# Refining a minibinder against ErpA

The starting design was a helical minibinder of 94 residues, modelled with its third and fourth helices and their connecting loop against the iron-sulfur cluster insertion protein ErpA.

Target sequence: MNETAPSESAKAETITRDDAGVENPGITVSDRAASRIAKILESEADGAMLRVAVNGGGCSGFQYDFQITTQRGDDDIVLQKAGVTVLVDEISSEYMKGAEIDFADELIGAAFRINNPLATASCGCGTSFSV

Starting binder: NHLSKKEQLELLDIHRREFEEFVKNGELSKSVIDKLFAEQYELARIVDPKIAKRFKAFEKEYNSQHLSEKIRANIFKDTMERLFDVLEKKIKSQ

The two are predicted to dock like this:
């Protein structure tokens, strides 16, 4: 009865099995984000994925970067939700522990949002943060 | 200055057609997107300042993200389609 149903049927946003690399430090993808990512990837080659990375900013902060790729490294955290795949490299994942990759679906204003519990301040410009 | 309801709908139609042509031709470069942001902000301000304020906030957030060109175009296209519909409904309800 248990798990049965739930945990196997409910998608878990965990590392793909057979990984020999990095364990997911609690990064998740929301349903809204998965839905948008699917739309973005609709016209791309089979196997296209979204990469989310944290880059050092020239303004002494950190910034999120979003790219489409078909390449997956051995050290990538692999997130699967609703048929889409999101990659976060190992270094970036250290700045995203427990973060949710979300997509704001407001009437005016669709945007990726990273709900990152490590962030001590978010820049009013959106995707920059400090730890 | 203000525009009549009819003039607002005519301008909205012109902007929607312009947008659709850029999309059809695959011409949503950053400079085109910046131009369309400015044009739609001005129309939104005439139609409903609350809508314009939210659209300006979206523009700020949109420009702060490091997105690949394809992701950027997809998000912008969706937002513009929703903005046109919202503006049309608002104008017709005047």
């Amino acid at each position: 009865m248990n798990e049965t149903a739930p945990s196997e049927s409910a998608k878990a946003e965990t590392i793909t099995r057979d990984d020999a690399g990095v364990e997911n430090p609690g990064i998740t993808v929301s349903d809204r984000a998965a839905s948008r990512i699917a739309k973005i990837l609709e016209s791309e080659a089979d196997g296209a994925m979204l990469r989310v990375a944290v880059n050092g900013g020239g303004c002494s902060g950190f910034q999120y970067d979003f790219q489409i790729t078909t390449q997956r490294g051995d050290d990538d955290i692999v997130l699967q939700k609703a048929g889409v795949t999101v990659l976060v490299d190992e270094i970036s994942s250290e700045y995203m522990k427990g973060a949710e990759i979300d997509f704001a679906d407001e009437l005016i204003g669709a945007a990726f949002r990273i709900n990152n519990p490590l962030a001590t301040a978010s820049c009013g410009c959106g995707t920059s943060f400090s730890v | 200055n203000h525009l009549s309801k009819k003039e607002q709908l005519e301008l909205l139609d012109i902007h929607r057609r312009e947008f659709e042509e850029f999309v059809k031709n695959g011409e949503l470069s950053k400079s085109v997107i910046d131009k369309l942001f400015a044009e739609q902000y001005e129309l939104a301000r005439i139609v409903d300042p609350k809508i314009a304020k939210r659209f300006k906030a979206f523009e700020k957030e949109y420009n702060s993200q490091h997105l690949s060109e394809k992701i950027r175009a997809n998000i912008f296209k969706d937002t513009m389609e929703r903005l046109f519909d919202v503006l049309e409904k608002k104008i017709k309800s005047q």

The binder's loop lay along a target strand, where binder His66 and Ser68 formed backbone hydrogen bonds with ErpA's Phe66. Helix 4 set Ile71 and Ile75 against a hydrophobic surface that included target Ile40, Phe66, Phe103 and Phe112. Farther along that helix, Asp78 and Arg82 made salt bridges with target Arg36 and Asp105, respectively. Helix 3 covered the target stretch from Glu106 to Arg113.

All structures and outcomes here came from computational prediction, and none was confirmed by experiment. Each round made mutations in the best binder so far, called the reference, and was judged against it.

## Round 1

With Phe58 to Leu and His66 to Glu, the design ranked lower than the reference. The phenylalanine had covered target Gly109 and Ala110, whereas leucine touched Ile108 and Gly109, and binder Phe55 and Val86 lost their packing against Ile108. Glu66 added a backbone hydrogen bond to target Tyr64 but brought a negative charge beside Asp65. Either the lost ring or charge repulsion could have been responsible.

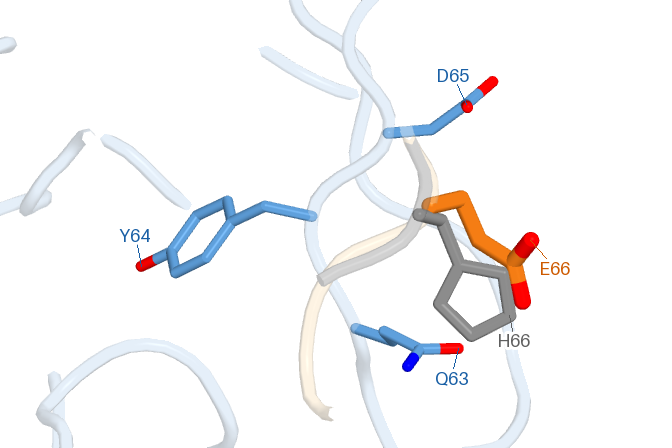
His66 to Glu, with the old side chain in gray, the new one in orange, and target Gln63, Tyr64 and Asp65 in blue. Throughout, dashed lines are the polar contacts of just the one model drawn; a bond that most other predictions lack is treated as absent in the text.

## Round 2

Lys60 to Met and Leu83 to Ala left predicted affinity essentially unchanged, and the reference was kept. Neither residue at position 60 made a lasting contact with ErpA. Leu83 had only grazed target Ile108, so shortening it gave up little.

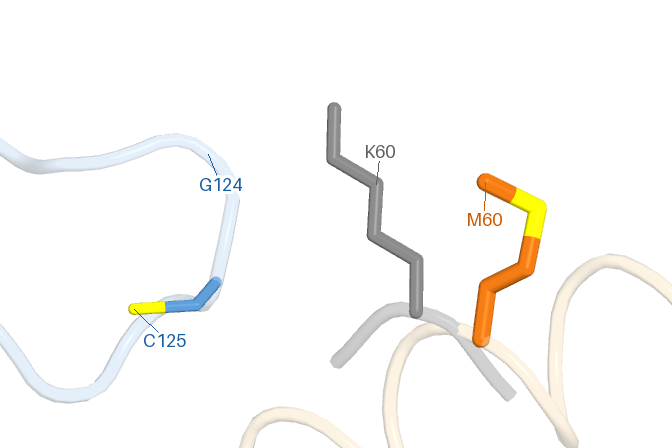
Lys60 to Met, shown with target Gly124 and Cys125.

## Round 3

The modelled interface deteriorated with Glu61 to Asn and Ile71 to Met. Glu61 had rested on target Ala111 and formed a salt bridge with Arg113, which neutral asparagine could not replace. Met71 stayed on the hydrophobic surface, reaching target Leu50 and Phe112 while leaving Gln67. The missing charge pair is a plausible cause, though the more flexible methionine may have contributed.

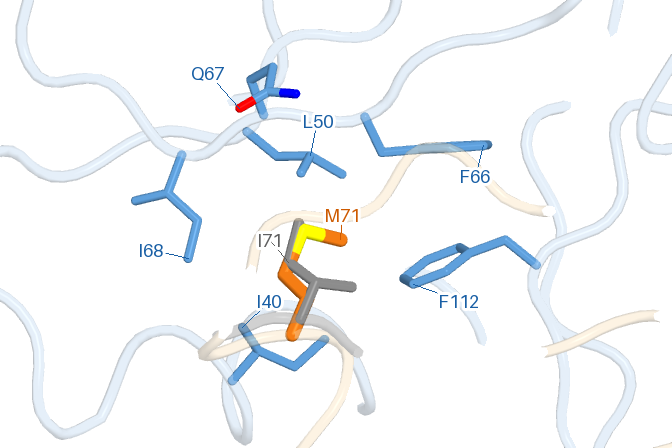
Ile71 to Met among target Ile40, Leu50, Phe66, Gln67, Ile68 and Phe112.

## Round 4

A design carrying Lys60 to Asn and His66 to Leu scored level with the reference and was set aside. Position 60 again stayed clear of ErpA. Leu66 lay against target Gln63 and Asp65 and preserved the backbone hydrogen bond to target Phe66, an interaction that does not require a histidine side chain.

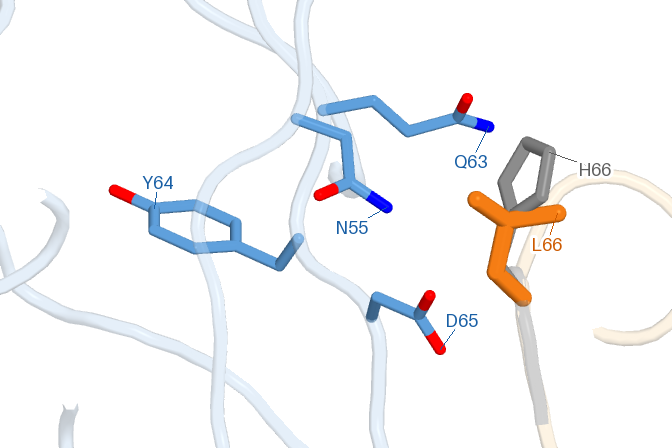
His66 to Leu beside target Asn55, Gln63, Tyr64 and Asp65.

## Round 5

Asn74 to Val together with Ile75 to Trp ranked far lower. The binder could not be placed reliably, so its new contacts are unknown. Valine cannot make the side-chain hydrogen bond that Asn74 offered target Arg36, and tryptophan may have been too large for the space Ile75 filled against target Phe103 and Phe112.

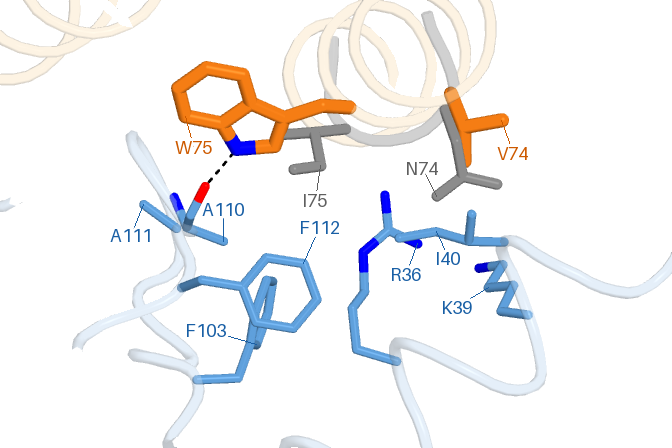
Ile75 to Trp and Asn74 to Val, with target Arg36, Ile40, Phe103 and Phe112.

## Round 6

Pairing Ser64 to Met with Ile75 to Trp put the design far below the reference. Again, no dependable binding arrangement emerged. Ser64 had merely brushed target Cys125 and Thr127, so suspicion falls on the bulky tryptophan shared with the previous round, although it was not tested alone.

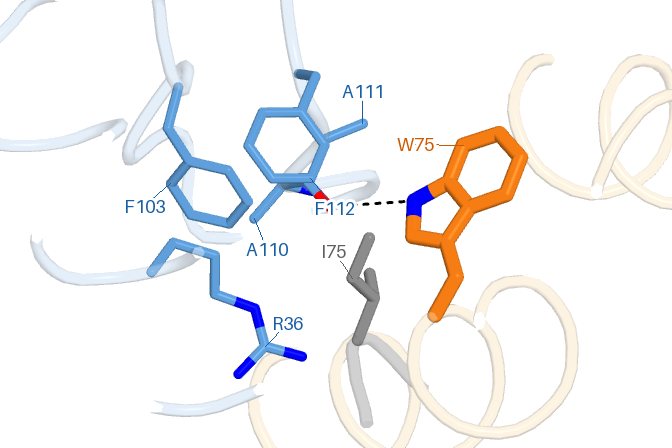
Ile75 to Trp, shown with target Phe103, Ala110, Ala111 and Phe112.

## Round 7

Arg54 to Tyr and Arg82 to Phe were expected to reduce affinity sharply. In the reference, Arg54 formed a salt bridge with target Glu106, while Arg82 paired with Asp105 and hydrogen-bonded to the Glu106 backbone. The mutant's position was too uncertain to interpret, but removing both positive charges probably left this acidic patch poorly matched.

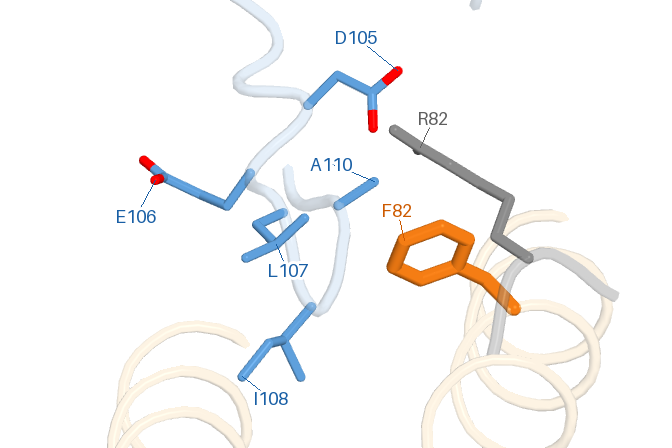
Arg82 to Phe, shown with target Asp105, Glu106, Leu107 and Ile108.

## Round 8

With Pro49 to Lys and Thr79 to Val, the modelled interface improved greatly, and this design became the reference. Thr79 had only skimmed target Gly109 and Ala110. Valine settled against both and against Ile108, while binder Arg82 gained a hydrogen bond to the Gly109 backbone.

Valine has nearly the shape of threonine, with a methyl in place of the hydroxyl, which probably suited this nonpolar spot. Position 49 had no stable target contact before or after, but replacing proline could have altered helix 3, so the credit belongs to the pair.

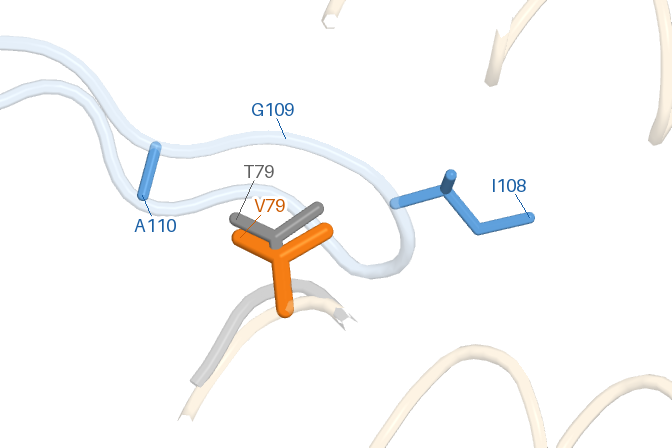
Thr79 to Val beside target Ile108, Gly109 and Ala110.

## Round 9

Predicted affinity was much lower after Asn74 to Lys and Asp78 to Asn. Asp78 had formed salt bridges with target Arg36 and Lys39, and asparagine offered only a hydrogen bond to Arg36. Lys74 left Arg36, bonding instead to target Ser43 and the Ile40 backbone and pairing with Glu44. These additions apparently could not offset the loss of a negative charge facing the basic target helix.

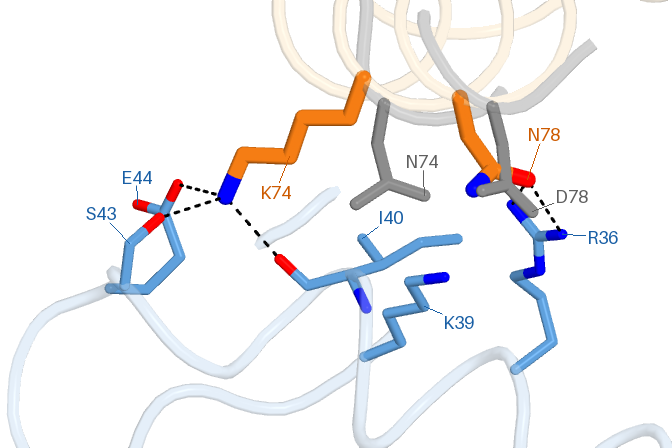
Asn74 to Lys and Asp78 to Asn, with target Arg36, Lys39, Ile40, Ser43 and Glu44.

## Round 10

The combination of Phe22 to Leu and Tyr62 to Asn ranked higher and was carried forward as the reference. Neither position, in helices 1 and 3 respectively, held a steady contact with ErpA before or after. Elsewhere, binder Phe58 gained packing against target Ala110, Asn74 bonded to the target's Lys39 backbone, and Arg82 met target Leu107. Binder Ile51 and Lys70 lost some packing. The helices may have settled differently, but the contacts give no direct explanation.

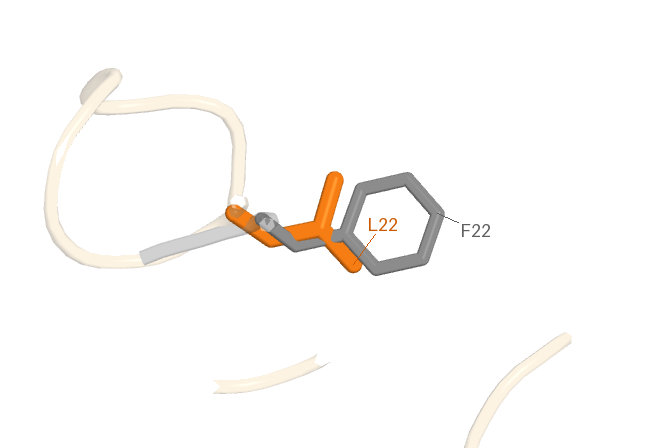
Phe22 to Leu, with no target residue near enough to be drawn.

## Round 11

Arg54 to Lys with Ile75 to Glu scored below the reference. By now Arg54 lay against target Ile108, and lysine did the same. Glu75 retained isoleucine's contacts with target Phe103 and Ala110 but lost Phe112. Burying a carboxylate among nonpolar groups is costly, making this mutation the likelier cause.

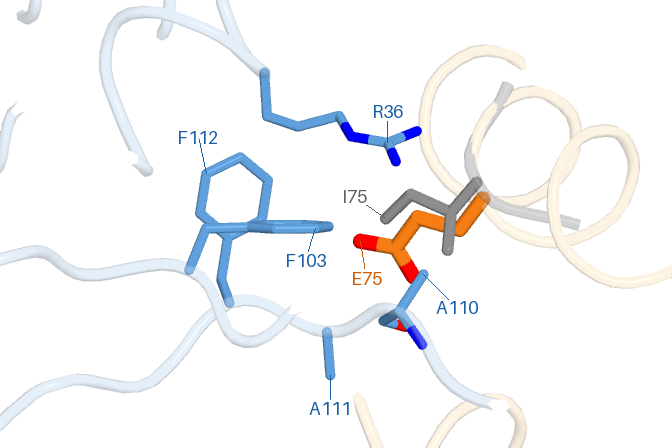
Ile75 to Glu near target Arg36, Phe103, Ala110 and Phe112.

## Round 12

The ranking hardly moved with His66 to Ser and Asn74 to His, so neither was retained. Ser66 exchanged a hydrogen bond to target Gln63 for one to Asp65 and kept the backbone pairing. His74 still bonded to target Arg36 and touched Ile40, although the bond to the Lys39 backbone disappeared. Both replacements seem to have covered much the same roles as the originals.

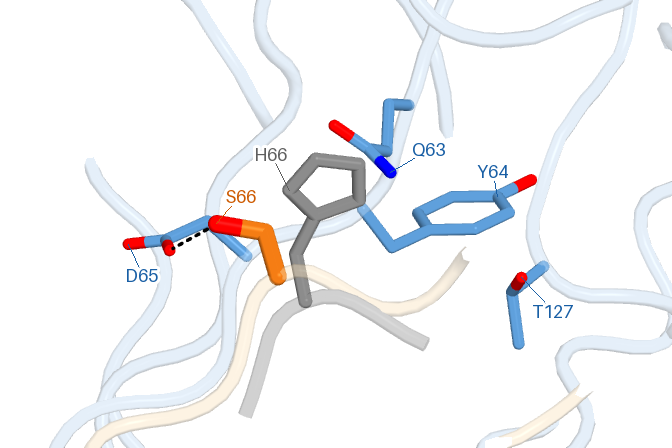
His66 to Ser beside target Gln63, Tyr64, Asp65 and Thr127.

## Round 13

Asn74 to Asp and Arg82 to Lys lowered predicted affinity. Asp74 made a salt bridge with target Arg36 but gave up the bond to the Lys39 backbone. Lys82 kept the salt bridge to target Asp105, yet lost the hydrogen bonds to the Glu106 and Leu107 backbones and the packing against Leu107. Arginine's broad guanidinium group can engage several partners at once, so preserving charge alone may not have been enough.

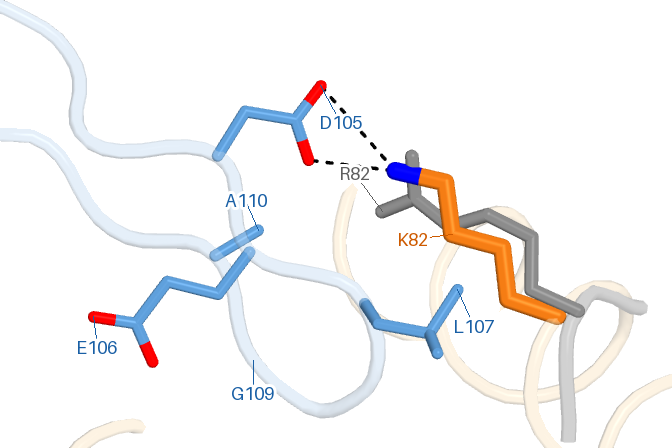
Arg82 to Lys near target Asp105, Glu106 and Leu107.

## Round 14

With Arg54 to Tyr and Ile71 to Tyr, the design scored far below the reference. The prediction yielded no trustworthy complex. Ile71 had nestled among target Ile40, Phe66, Gln67 and Ile68, where a rigid ring with a hydroxyl may not fit. Tyr54, replacing an arginine that touched target Ile108, also appeared in round 7 and cannot be cleared of blame.

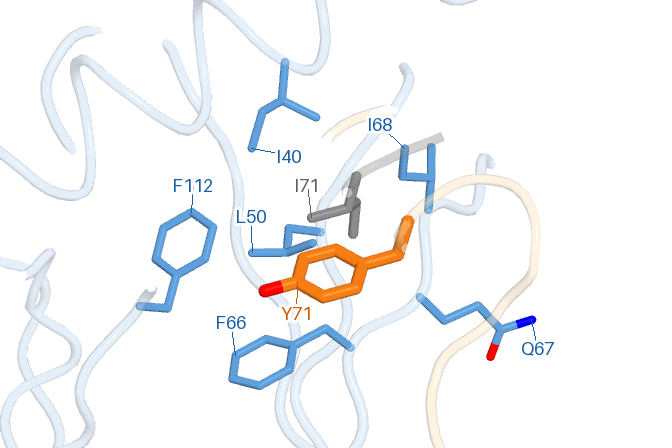
Ile71 to Tyr, shown with target Ile40, Leu50, Phe66, Gln67, Ile68 and Phe112.

## Round 15

The modelled interface deteriorated severely with Ile75 to Trp and Arg82 to Lys. As in every design containing Trp75, the binder's placement was uncertain. Lys82 had allowed a defined complex in round 13, which suggests that crowding against target Phe103, Ala110 and Phe112 was the larger problem.

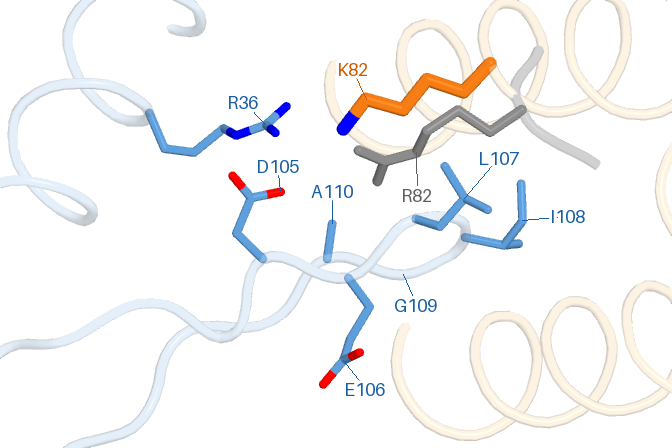
Arg82 to Lys, shown with target Arg36, Asp105, Glu106 and Leu107.

## Round 16

Phe58 to Ser plus Ile75 to Thr ranked much lower. Ser58 scarcely reached target Gly109 and Ala110, which the ring had covered. Thr75 kept target Phe103 but lost Ala110 and Phe112, and binder Val79 slipped off Ile108. Both mutations put smaller, polar groups on nonpolar surface, probably leaving it underfilled.

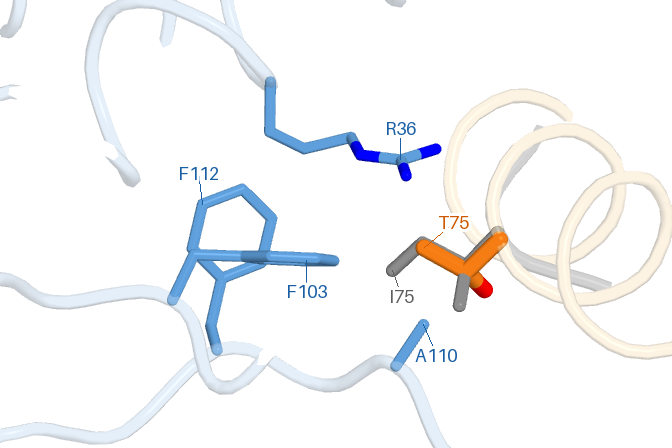
Ile75 to Thr near target Arg36, Phe103, Ala110 and Phe112.

## Round 17

Predicted affinity held steady with Arg54 to Gln and Asn74 to Ser, and the reference stayed. Glutamine took over arginine's packing against target Ile108. Ser74 still touched target Ile40 but lacked the hydrogen bonds to Arg36 and the Lys39 backbone. Those bonds may have added little, as often happens where water can substitute.

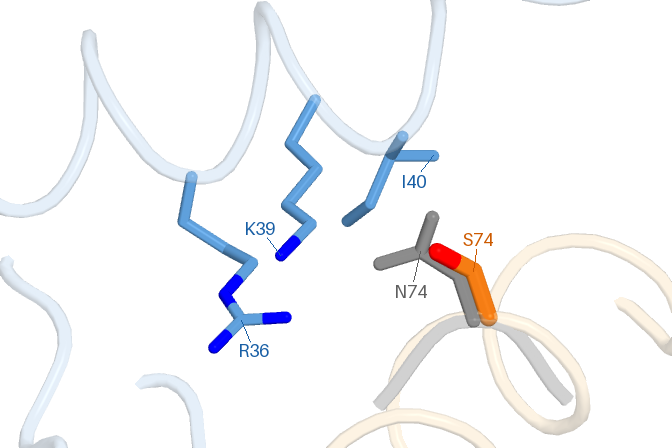
Asn74 to Ser beside target Arg36, Lys39 and Ile40.

## Round 18

Together, Arg54 to Leu and Val79 to Ala were expected to reduce affinity. Leu54 maintained the contact with target Ile108. Ala79, however, only grazed target Gly109, where valine had spanned Ile108 through Ala110. This supports the inference from round 8 that nonpolar bulk at position 79 helped, though neither round isolated it.

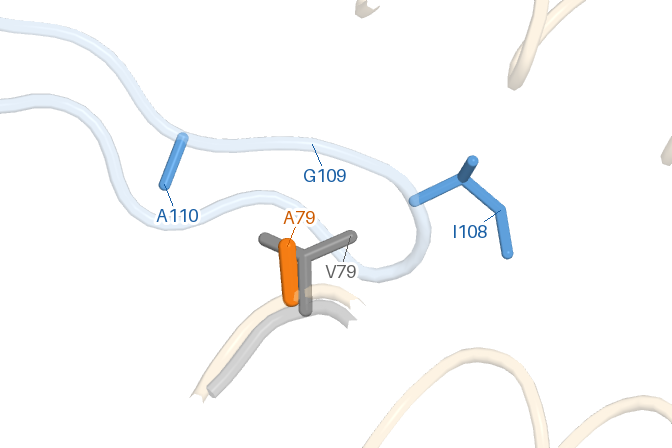
Val79 to Ala beside target Ile108, Gly109 and Ala110.

## Round 19

Arg54 to Gln combined with Arg82 to Lys ranked lower. Gln54 again rested on target Ile108. Lys82 held target Asp105 and, this time, the Glu106 backbone, but lost its hold on Leu107 as in round 13. Since Gln54 had been tolerated in round 17, lysine was the more probable cause.

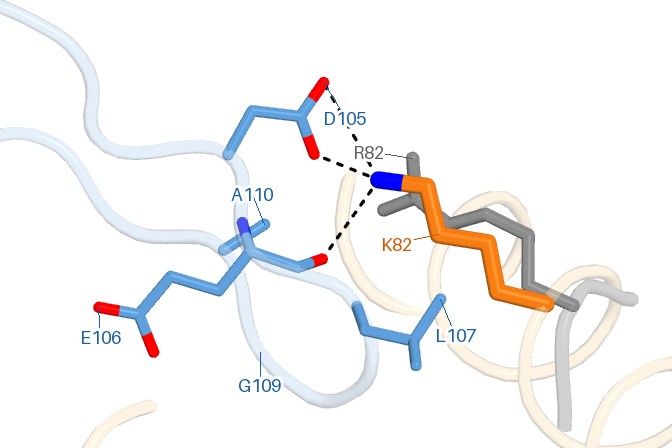
Arg82 to Lys with target Asp105, Glu106, Leu107, Gly109 and Ala110.

## The final design

The best design overall was the reference from round 10, which ranked far higher than the start. It carried Phe22 to Leu, Pro49 to Lys, Tyr62 to Asn and Thr79 to Val, and its interface was predicted with confidence.

Final binder: NHLSKKEQLELLDIHRREFEELVKNGELSKSVIDKLFAEQYELARIVDKKIAKRFKAFEKENNSQHLSEKIRANIFKDVMERLFDVLEKKIKSQ

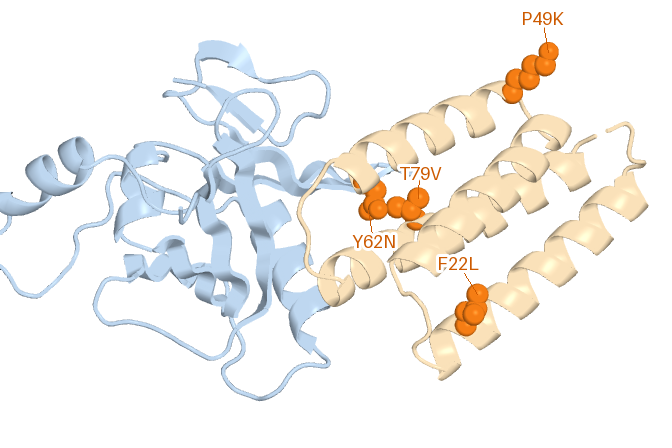
The final complex, with ErpA in pale blue, the binder in pale orange, and side chains that differ from the start as orange spheres.

## What ErpA wants from a binder

The predictions favor a closely fitted hydrophobic center: isoleucine at binder positions 71 and 75 against target Ile40, Phe66, Phe103 and Phe112, with binder Phe58 and Val79 over target Ile108 to Ala110. Around it, they favor complementary charges, with binder Asp78 facing target Arg36 and Lys39, and binder Glu61 facing Arg113. At position 82, they prefer arginine, which reached both target Asp105 and the neighboring backbone.

The binder's loop appears to rely on backbone pairing with target Phe66. Designs with His, Leu or Ser at binder position 66 ranked alike, as did those with Asn, His or Ser at 74. Positions away from the interface are also worth exploring, since a pair of them raised predicted affinity.

Because mutations came in pairs, individual preferences remain inferences. With that caution, the predictions argue against tyrosine at binder positions 54 or 71, bulky or polar residues at 75, smaller side chains at 58 or 79, an acid at 66, and removing the charges at 61, 78 or 82.